The target is the RNA-binding protein Hfq from Legionella pneumophila.

Target sequence: MSKNHLLQDPFLNELRKEKVPVSVFLVNGIKLHGIIDSFDQYVVMLKNSITQMVYKHAISTVVPSRMVKIPAEESSGEEEGTVAD

Starting antibody Fv, numbered sequentially along each chain: VH: DVQLQESGPSLVKPSQTLSLTCSVTGDSINGKLYSWIRKFPGNRLEYMGYVLNKEGLFYNPSLKSRISITRDTSKNQYYLDLNSVTTEDTATYYCANYLLDYWGQGTLVTVSA VL: DIVLTQSPATLSVTPGNSVSLSCRASQSVDNYLHWYQQKSHESPRLLIKYASTLASGIPSRFSGSGSGTDFTLSINSVETEDFGMYFCQQDFGQLSTFGGGTKLEIK

Structure prediction before any mutation:
């Protein structure tokens, strides 16, 4: 399991790669729609007829229109005791 | 397989509160959105609202002062309360997931004196 | 509110023929338009999601097209089990809304 700037969110990255339509629900219940165009540590760019920047901390849940496979399941046995940094 | 089932009274008097329960099996409701929809006589469907959690919810503005949607994740249930009902609230009430691909069987609630 | 207008209200068809049902939105809903079938005494069943994507378990004789404001549900070679009500639904707006429905009945 690799840890870099995007692999902490393998779910979001798979939705972005597969261009899966999603509904994004904000912490206050507001609903947004689109395809995840890009994201980084702090924001998700959500595209439909317009592109919106959505802060990750404002997101309550992301509801995909179909199932996706999460590629980060290869943590089989490679547990390395966490090296405290 | 996800299954949803509505339960509650089939007859409610005007001015009372209509209270319904949706029981969900085959999946946890925690972290997922669930909805209430109703179908009036004459085949008109109305979306009533959805709930994710205590603060993450939305109510149809036409019902906003009268509606409450809540949940209990330990029972895997969510609930509809509709206050101050009138005969115009007579409808078949459905619970469903947000994507509306899983629906309960529906329960007819008649509001009559 | 985004109003969805379905036409025709009733459509009579002989099994084996093909039909098209219309749904028009009062403003653009992009592709956030979904189609449902509801038979008597049953709950709605999702047929088409996002204008054109066939839902799981739905026969390929069903198809959807359109975007923005004009949408069509097509049934190629109608079968006897297809008779019933058909609704469109949008969830582009904060408030989801449904069309008034089209009744598909035997001619």
């Amino acid at each position: 399991m690799s840890k870099n700037h995007l692999l902490q969110d393998p779910f979001l990255n798979e939705l972005r790669k597969e261009k899966v339509p999603v509904s994004v629900f904000l912490v206050n219940g507001i609903k947004l729609h689109g395809i995840i165009d890009s994201f980084d540590q702090y924001v998700v760019m959500l595209k439909n007829s317009i592109t919106q920047m959505v802060y990750k901390h404002a997101i309550s849940t992301v509801v995909p229109s179909r199932m996706v496979k999460i590629p980060a399941e290869e943590s089989s046995g490679e547990e390395e005791g966490t090296v405290a940094d | 397989d996800v299954q949803l089932q509505e339960s509650g009274p089939s007859l409610v008097k005007p001015s009372q509160t209509l209270s319904l329960t949706c029981s969900v099996t085959g999946d946890s409701i925690n972290g997922k959105l669930y909805s209430w929809i109703r179908k009036f006589p004459g085949n008109r469907l109305e979306y009533m609202g959805y709930v994710l959690n205590k603060e993450g919810l939305f109510y149809n503005p036409s019902l906003k002062s009268r509606i409450s949607i809540t949940r209990d994740t330990s029972k895997n249930q969510y609930y509809l309360d509709l206050n101050s009902v009138t005969t115009e609230d007579t409808a078949t009430y459905y619970c469903a997931n947000y994507l509306l691909d899983y629906w309960g069987q529906g329960t007819l609630v008649t509001v009559s004196a | 509110d985004i109003v969805l207008t379905q036409s025709p209200a009733t459509l009579s068809v002989t099994p084996g023929n093909s039909v098209s049902l219309s749904c028009r939105a009062s403003q653009s809903v992009d592709n956030y338009l979904h189609w449902y079938q509801q038979k008597s005494h049953e709950s709605p069943r999702l047929l088409i999601k996002y204008a054109s994507t066939l839902a799981s378990g739905i026969p390929s004789r069903f198809s959807g097209s359109g975007s923005g404001t004009d949408f069509t549900l097509s049934i190629n070679s109608v079968e006897t089990e297809d008779f019933g009500m058909y609704f469109c639904q949008q969830d582009f707006g904060q408030l989801s809304t449904f069309g008034g429905g089209t009744k598909l009945e035997i001619k």

All structures and binding changes described here are computed predictions, not laboratory measurements.

## Variant 1

Heavy-chain Gly56Asp replaces a CDR-H2 glycine that skims target Val27, Asn28 and Gly29. Computed binding goes down sharply, and the complex can no longer be modelled reliably. A side chain may crowd this target loop, or the antibody backbone may need glycine's flexibility.

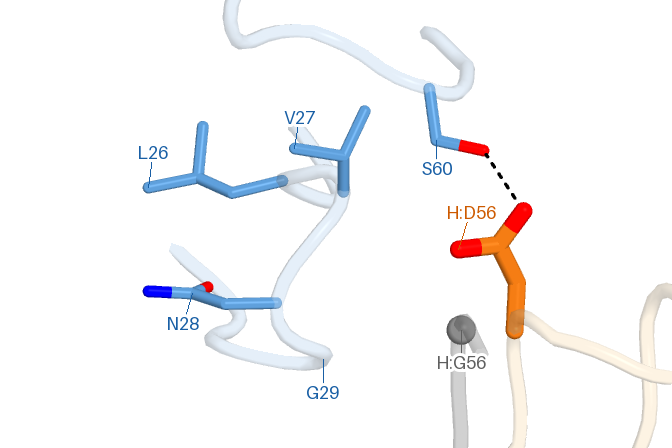
Heavy-chain Gly56Asp near target Val27, Asn28 and Gly29, with the old residue gray, the new one orange and the target blue. Throughout, dashed lines are the polar contacts of just the one model drawn; the discussion ignores those that don't recur across predictions.

## Variant 2

Heavy-chain Tyr50Trp is paired with light-chain Lys49Tyr. Tyr50 rests against target Phe25 and hydrogen-bonds to the Gly29 backbone, while framework Lys49 grazes target Ser65 and Arg66. The variant ranks worse. Trp50 keeps Phe25 and Tyr49 meets Arg66, but both heavy-chain 50 and light-chain Gln94 lose their bonds to Gly29, a plausible cause.

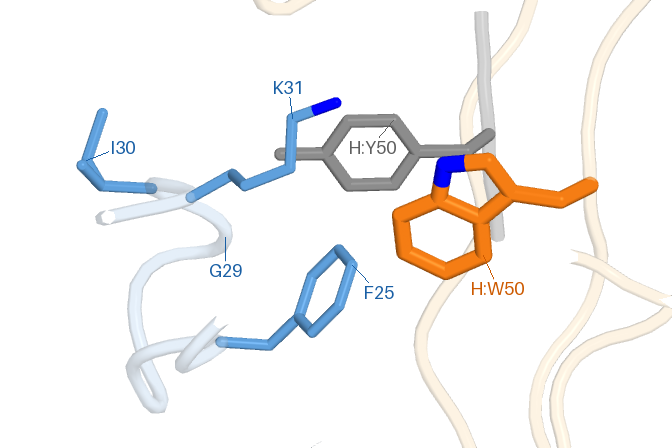
Heavy-chain Tyr50Trp beside target Phe25 and Gly29.

## Variant 3

Light-chain Lys49Pro/Asp91Tyr changes the same lysine and a CDR-L3 residue whose backbone hydrogen-bonds to target Lys31 and His33. The result is a predicted loss. Pro49 makes no lasting contact, and Tyr91 keeps only the Lys31 bond. The missing His33 bond or proline strain in the framework could be responsible.

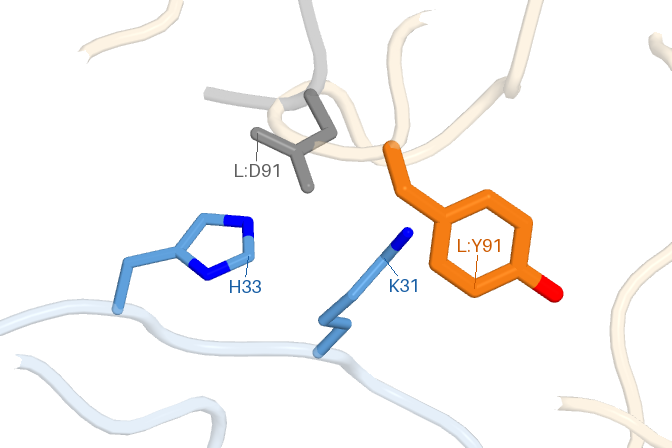
Light-chain Asp91Tyr beside target Lys31 and His33.

## Variant 4

Heavy-chain Tyr50Phe removes the hydroxyl near target Gly29, and light-chain Tyr50Arg replaces a CDR-L2 ring lying against target Pro21 and Ser65. The modelled interaction gets weaker. Phe50 keeps Phe25, but Arg50 only brushes Ser65. Both hydrogen bonds to Gly29 disappear, although light-chain Gln94 now leans on target Lys31. Either mutation could account for the loss.

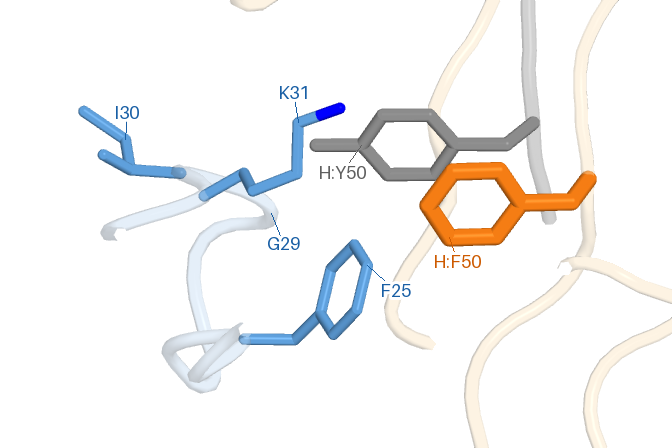
Heavy-chain Tyr50Phe beside target Phe25 and Gly29.

## Variant 5

Light-chain Tyr32Phe/Asp91Tyr alters two neighbours of target His33. Tyr32, in CDR-L1, lies against it and hydrogen-bonds to the target Gly34 backbone, while Asp91 bonds to it through the main chain. The pair is predicted to impair binding severely. No dependable binding arrangement emerges, so contacts cannot explain the loss.

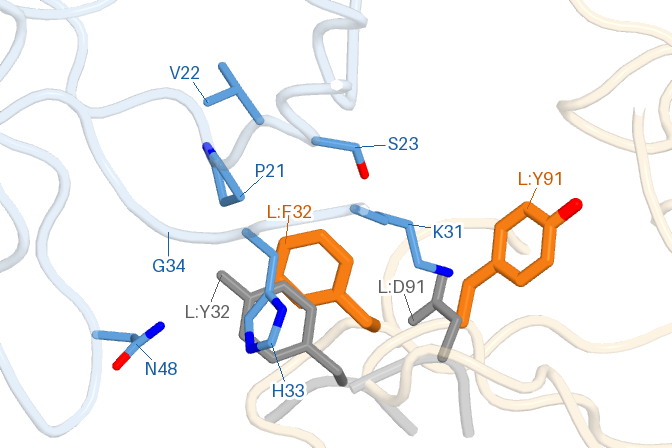
Light-chain Tyr32Phe/Asp91Tyr near target Lys31, His33 and Gly34.

## Variant 6

Heavy-chain Leu33Lys/Glu55Asn replaces a CDR-H1 leucine touching target Phe25 and a glutamate at the edge of target residues 27–29. This variant ranks far worse, and its placement on the target is uncertain. Burying a charge beside Phe25 is probably costly, though Asn55 may contribute.

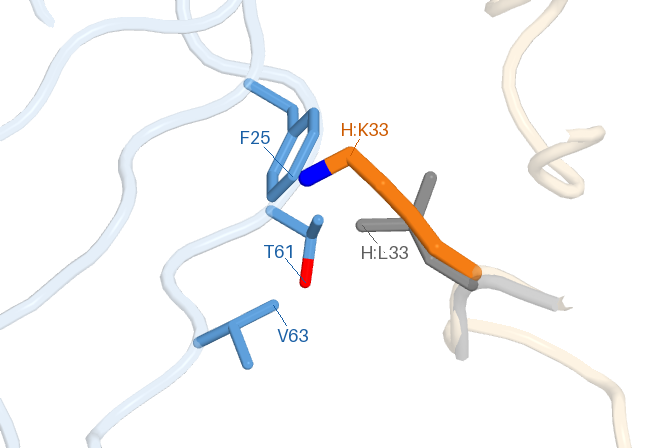
Heavy-chain Leu33Lys near target Phe25, Thr61 and Val63.

## Variant 7

Heavy-chain Leu57Asn changes a CDR-H2 residue in slight contact with target Asn28 and Gly29. Computed binding is essentially unchanged, and the parent sequence is retained. Asn57 is equally peripheral, suggesting that this position needs no hydrophobic side chain. Heavy-chain Leu33 also picks up target Thr61, without evident benefit.

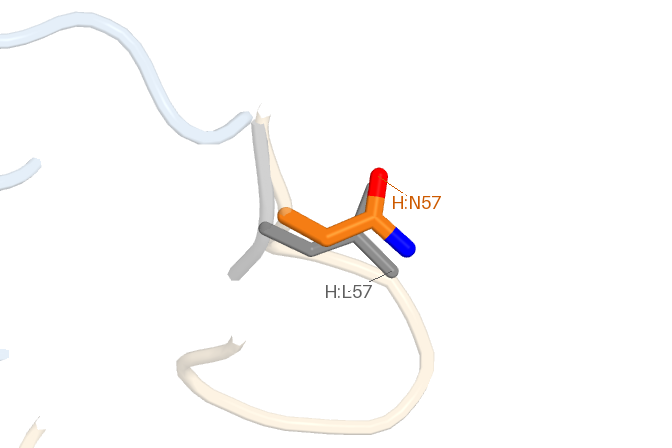
Close-up of heavy-chain Leu57Asn, with no target residue near enough to draw.

## Variant 8

Heavy-chain Leu33Ile/Leu57Thr revisits the leucine against target Phe25 and the one skirting Asn28 and Gly29. It yields a predicted gain and becomes the parent sequence. Ile33 touches both Phe25 and Thr61, heavy-chain Leu52 now reaches Phe25, and Thr57 stays marginal. A snugger hydrophobic cluster around Phe25 is a likely reason, but neither mutation is tested alone.

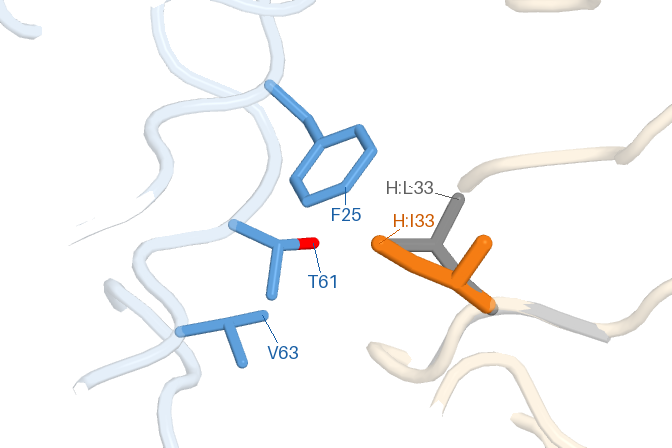
Heavy-chain Leu33Ile beside target Phe25, Thr61 and Val63.

## Variant 9

Heavy-chain Tyr50His and light-chain Tyr32Ser shorten two tyrosines, the first contacting target Phe25 and Gly29, the second target His33. Computed binding goes down. His50 scarcely reaches Phe25, Ser32 loses hold of the target, and light-chain Gln94 trades its Gly29 bond for contact with Lys31. The smaller side chains probably leave both patches poorly covered.

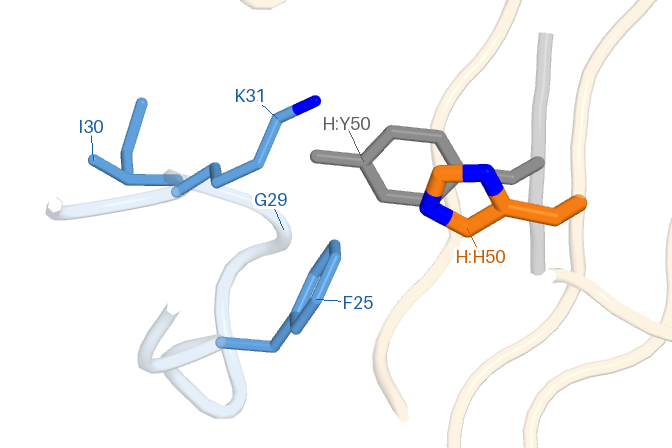
Heavy-chain Tyr50His beside target Phe25 and Gly29.

## Variant 10

Light-chain Asn31Ile replaces a CDR-L1 residue with no persistent target contact. The modelled interaction gets stronger, and this variant becomes the parent sequence. Ile31 settles against target Pro21. Its branched hydrocarbon likely suits the nonpolar proline ring better than an amide does, adding a contact at no apparent cost elsewhere.

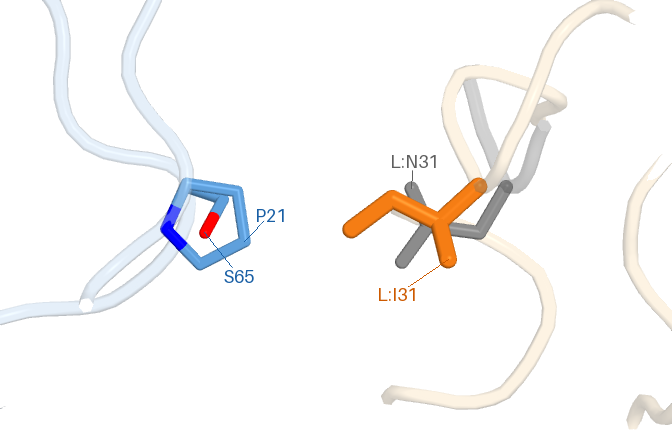
Light-chain Asn31Ile near target Pro21 and Ser65.

## Variant 11

Heavy-chain Tyr98Arg accompanies light-chain Phe92Val. Tyr98, in CDR-H3, touches target Phe25 and hydrogen-bonds to Lys31, while Phe92 contacts target His33 and bonds to it through the backbone. The combination ranks worse. Val92 preserves both contacts, Arg98 keeps Phe25 and bonds to target Ser23, and light-chain Asp91 gains a salt bridge with Lys31. However, Arg98 puts positive charge beside Lys31 in place of a hydrogen bond, which may outweigh these additions.

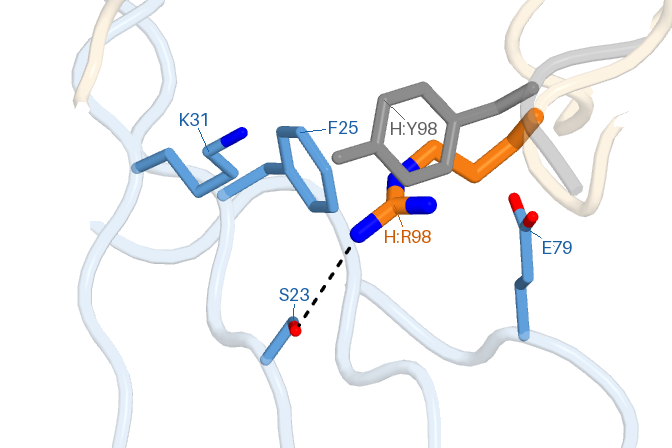
Heavy-chain Tyr98Arg near target Ser23, Phe25 and Lys31.

## Variant 12

Heavy-chain Gly56Phe puts a ring where glycine skims target residues 27–29. A large predicted loss follows. Phe56 reaches target Val27 and Ser60, but the antibody shifts. Despite added light-chain contacts, heavy-chain Ile33, Tyr50 and Leu52 lose their packing with Thr61, Gly29 and Phe25, respectively. As with aspartate, the site appears to accommodate a side chain poorly.

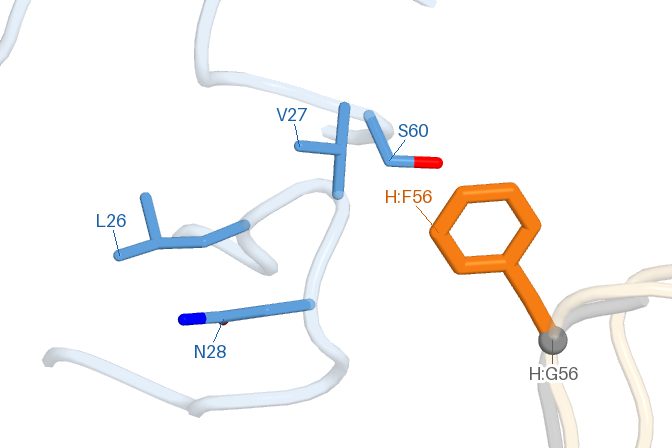
Heavy-chain Gly56Phe near target Val27, Asn28 and Ser60.

## Variant 13

Light-chain Tyr50Gly removes the ring resting on target Ser65. Computed binding falls steeply. Gly50 has no stable contact with the target. One lost contact hardly explains so large a drop, so the tyrosine may also support the surrounding loops.

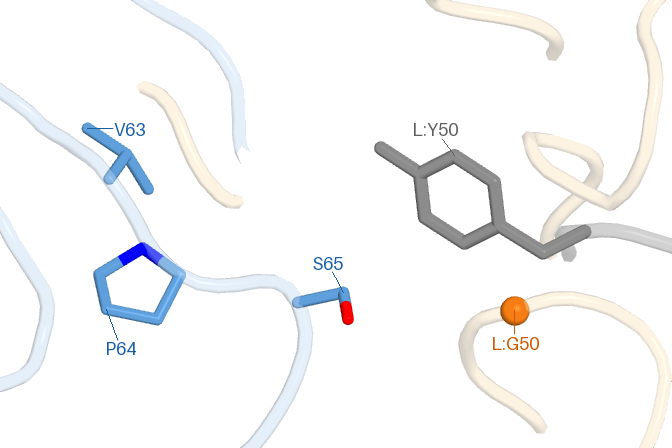
Light-chain Tyr50Gly near target Val63, Pro64 and Ser65.

## Variant 14

Heavy-chain Ile33Phe is combined with light-chain Gln94Tyr. Ile33 spans target Phe25 and Thr61, while Gln94, in CDR-L3, touches target Ile30 and hydrogen-bonds to the backbone of Gly29 and Lys31. The modelled interaction gets much weaker. Phe33 keeps only Phe25, and Tyr94 disengages. Heavy-chain Tyr50 also loses packing with Gly29, and Tyr98 its Lys31 bond. Either ring may be too bulky.

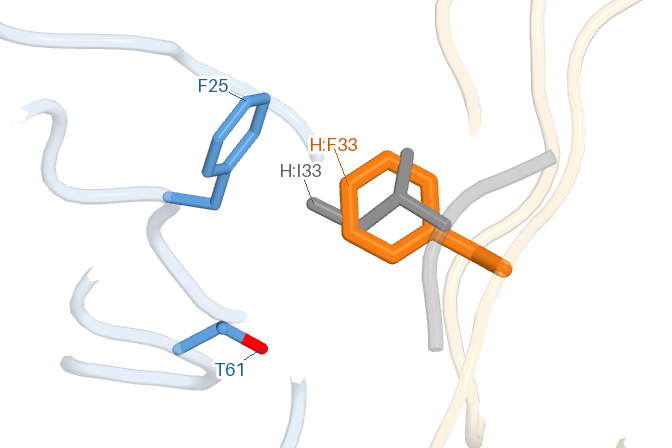
Heavy-chain Ile33Phe beside target Phe25 and Thr61.

## Variant 15

Light-chain Tyr32His/Gln94Thr changes the ring against target His33 and the glutamine bonded to the target backbone. The variant ranks far worse. His32 maintains its contact, whereas Thr94 no longer engages the target. Threonine is probably too short to replace glutamine's hydrogen bonds, although a cost from His32 cannot be excluded.

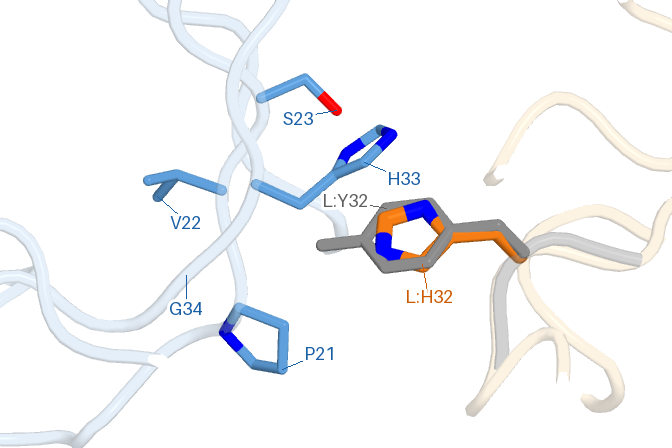
Light-chain Tyr32His near target His33 and Gly34.

## Variant 16

Heavy-chain Ile33Leu/Tyr50Phe alters two residues around target Phe25, which also reach Thr61 and Gly29, respectively. It is predicted to impair binding. Leu33 keeps both contacts, but Phe50 retains only Phe25. The missing hydroxyl bond to Gly29 is the likelier cause, consistent with the other heavy-chain Tyr50 replacements, though all come with a second mutation.

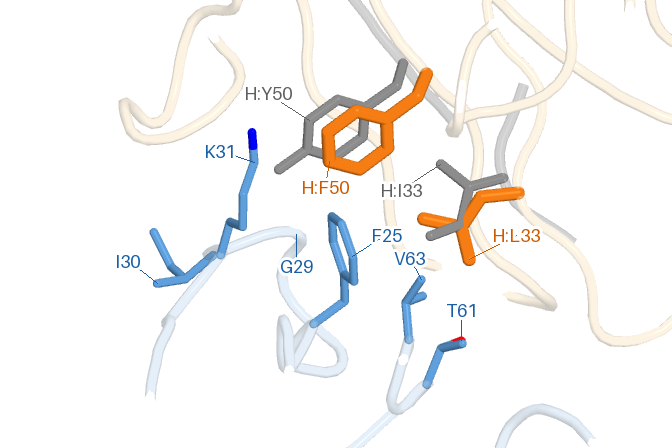
Heavy-chain Ile33Leu/Tyr50Phe near target Phe25, Gly29 and Thr61.

## Variant 17

Light-chain Gln94Phe alone replaces the glutamine that engages target Gly29, Ile30 and Lys31. The predicted loss is large. Phe94 merely grazes Lys31, and light-chain Phe92 stops packing against target His33. Together with the tyrosine and threonine variants, this suggests that the exposed target backbone needs glutamine's reach and hydrogen-bonding amide.

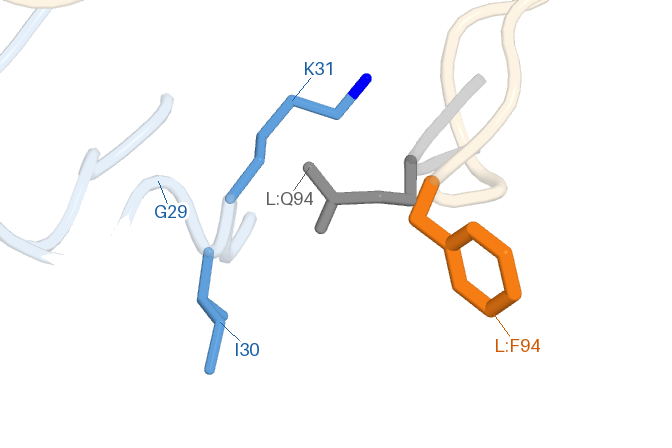
Light-chain Gln94Phe beside target Gly29, Ile30 and Lys31.

## Variant 18

Heavy-chain Gly31Arg adds a long, charged side chain to a CDR-H1 position that lightly touches target Thr61. The variant ranks about the same, so the parent sequence stands. Arg31 makes the same slight contact, probably because it points mostly into solvent.

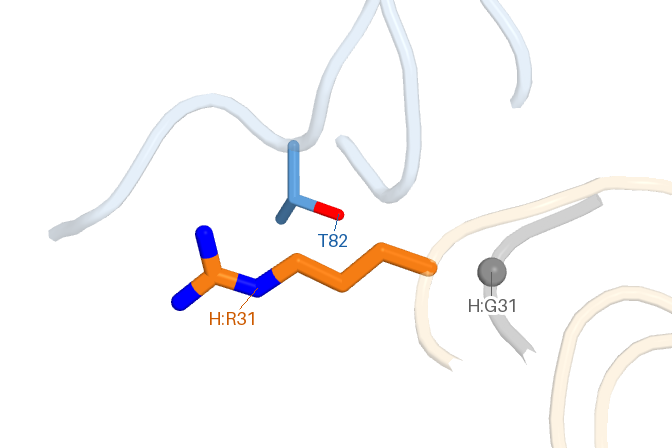
Heavy-chain Gly31Arg with target Thr82.

## Final design and target preferences

The best design is variant 10, carrying heavy-chain Leu33Ile/Leu57Thr and light-chain Asn31Ile. It ranks far better than the starting antibody, and its interface is predicted with moderate confidence.

Final sequence: VH: DVQLQESGPSLVKPSQTLSLTCSVTGDSINGKIYSWIRKFPGNRLEYMGYVLNKEGTFYNPSLKSRISITRDTSKNQYYLDLNSVTTEDTATYYCANYLLDYWGQGTLVTVSA VL: DIVLTQSPATLSVTPGNSVSLSCRASQSVDIYLHWYQQKSHESPRLLIKYASTLASGIPSRFSGSGSGTDFTLSINSVETEDFGMYFCQQDFGQLSTFGGGTKLEIK

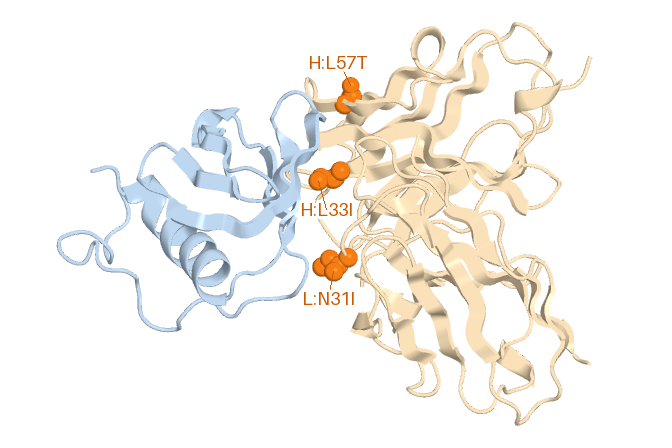
The final complex, with the target pale blue, the antibody pale orange and side chains that differ from the start as orange spheres.

The predictions favor surrounding target Phe25 with hydrophobic and aromatic side chains: heavy-chain Ile33, Tyr50, Leu52 and Tyr98. The two tyrosines also hydrogen-bond to target Gly29 and Lys31. Along the target strand from Gly29 to His33, the models favor light-chain Gln94 and the backbone hydrogen bonds of light-chain residues 91–93. Elsewhere on the light chain, they favor nonpolar Ile31 against target Pro21 and tyrosines at 32 and 50 against target His33 and Ser65.

Heavy-chain Gly56 and light-chain Gln94 and Tyr50 are best kept, since single replacements cause large predicted losses. Paired mutations argue more tentatively against charge or extra bulk at heavy-chain 33, losing the heavy-chain Tyr50 hydroxyl, tyrosine at light-chain 91, and positive charge beside target Lys31. Heavy-chain positions 31 and 57 appear tolerant of change.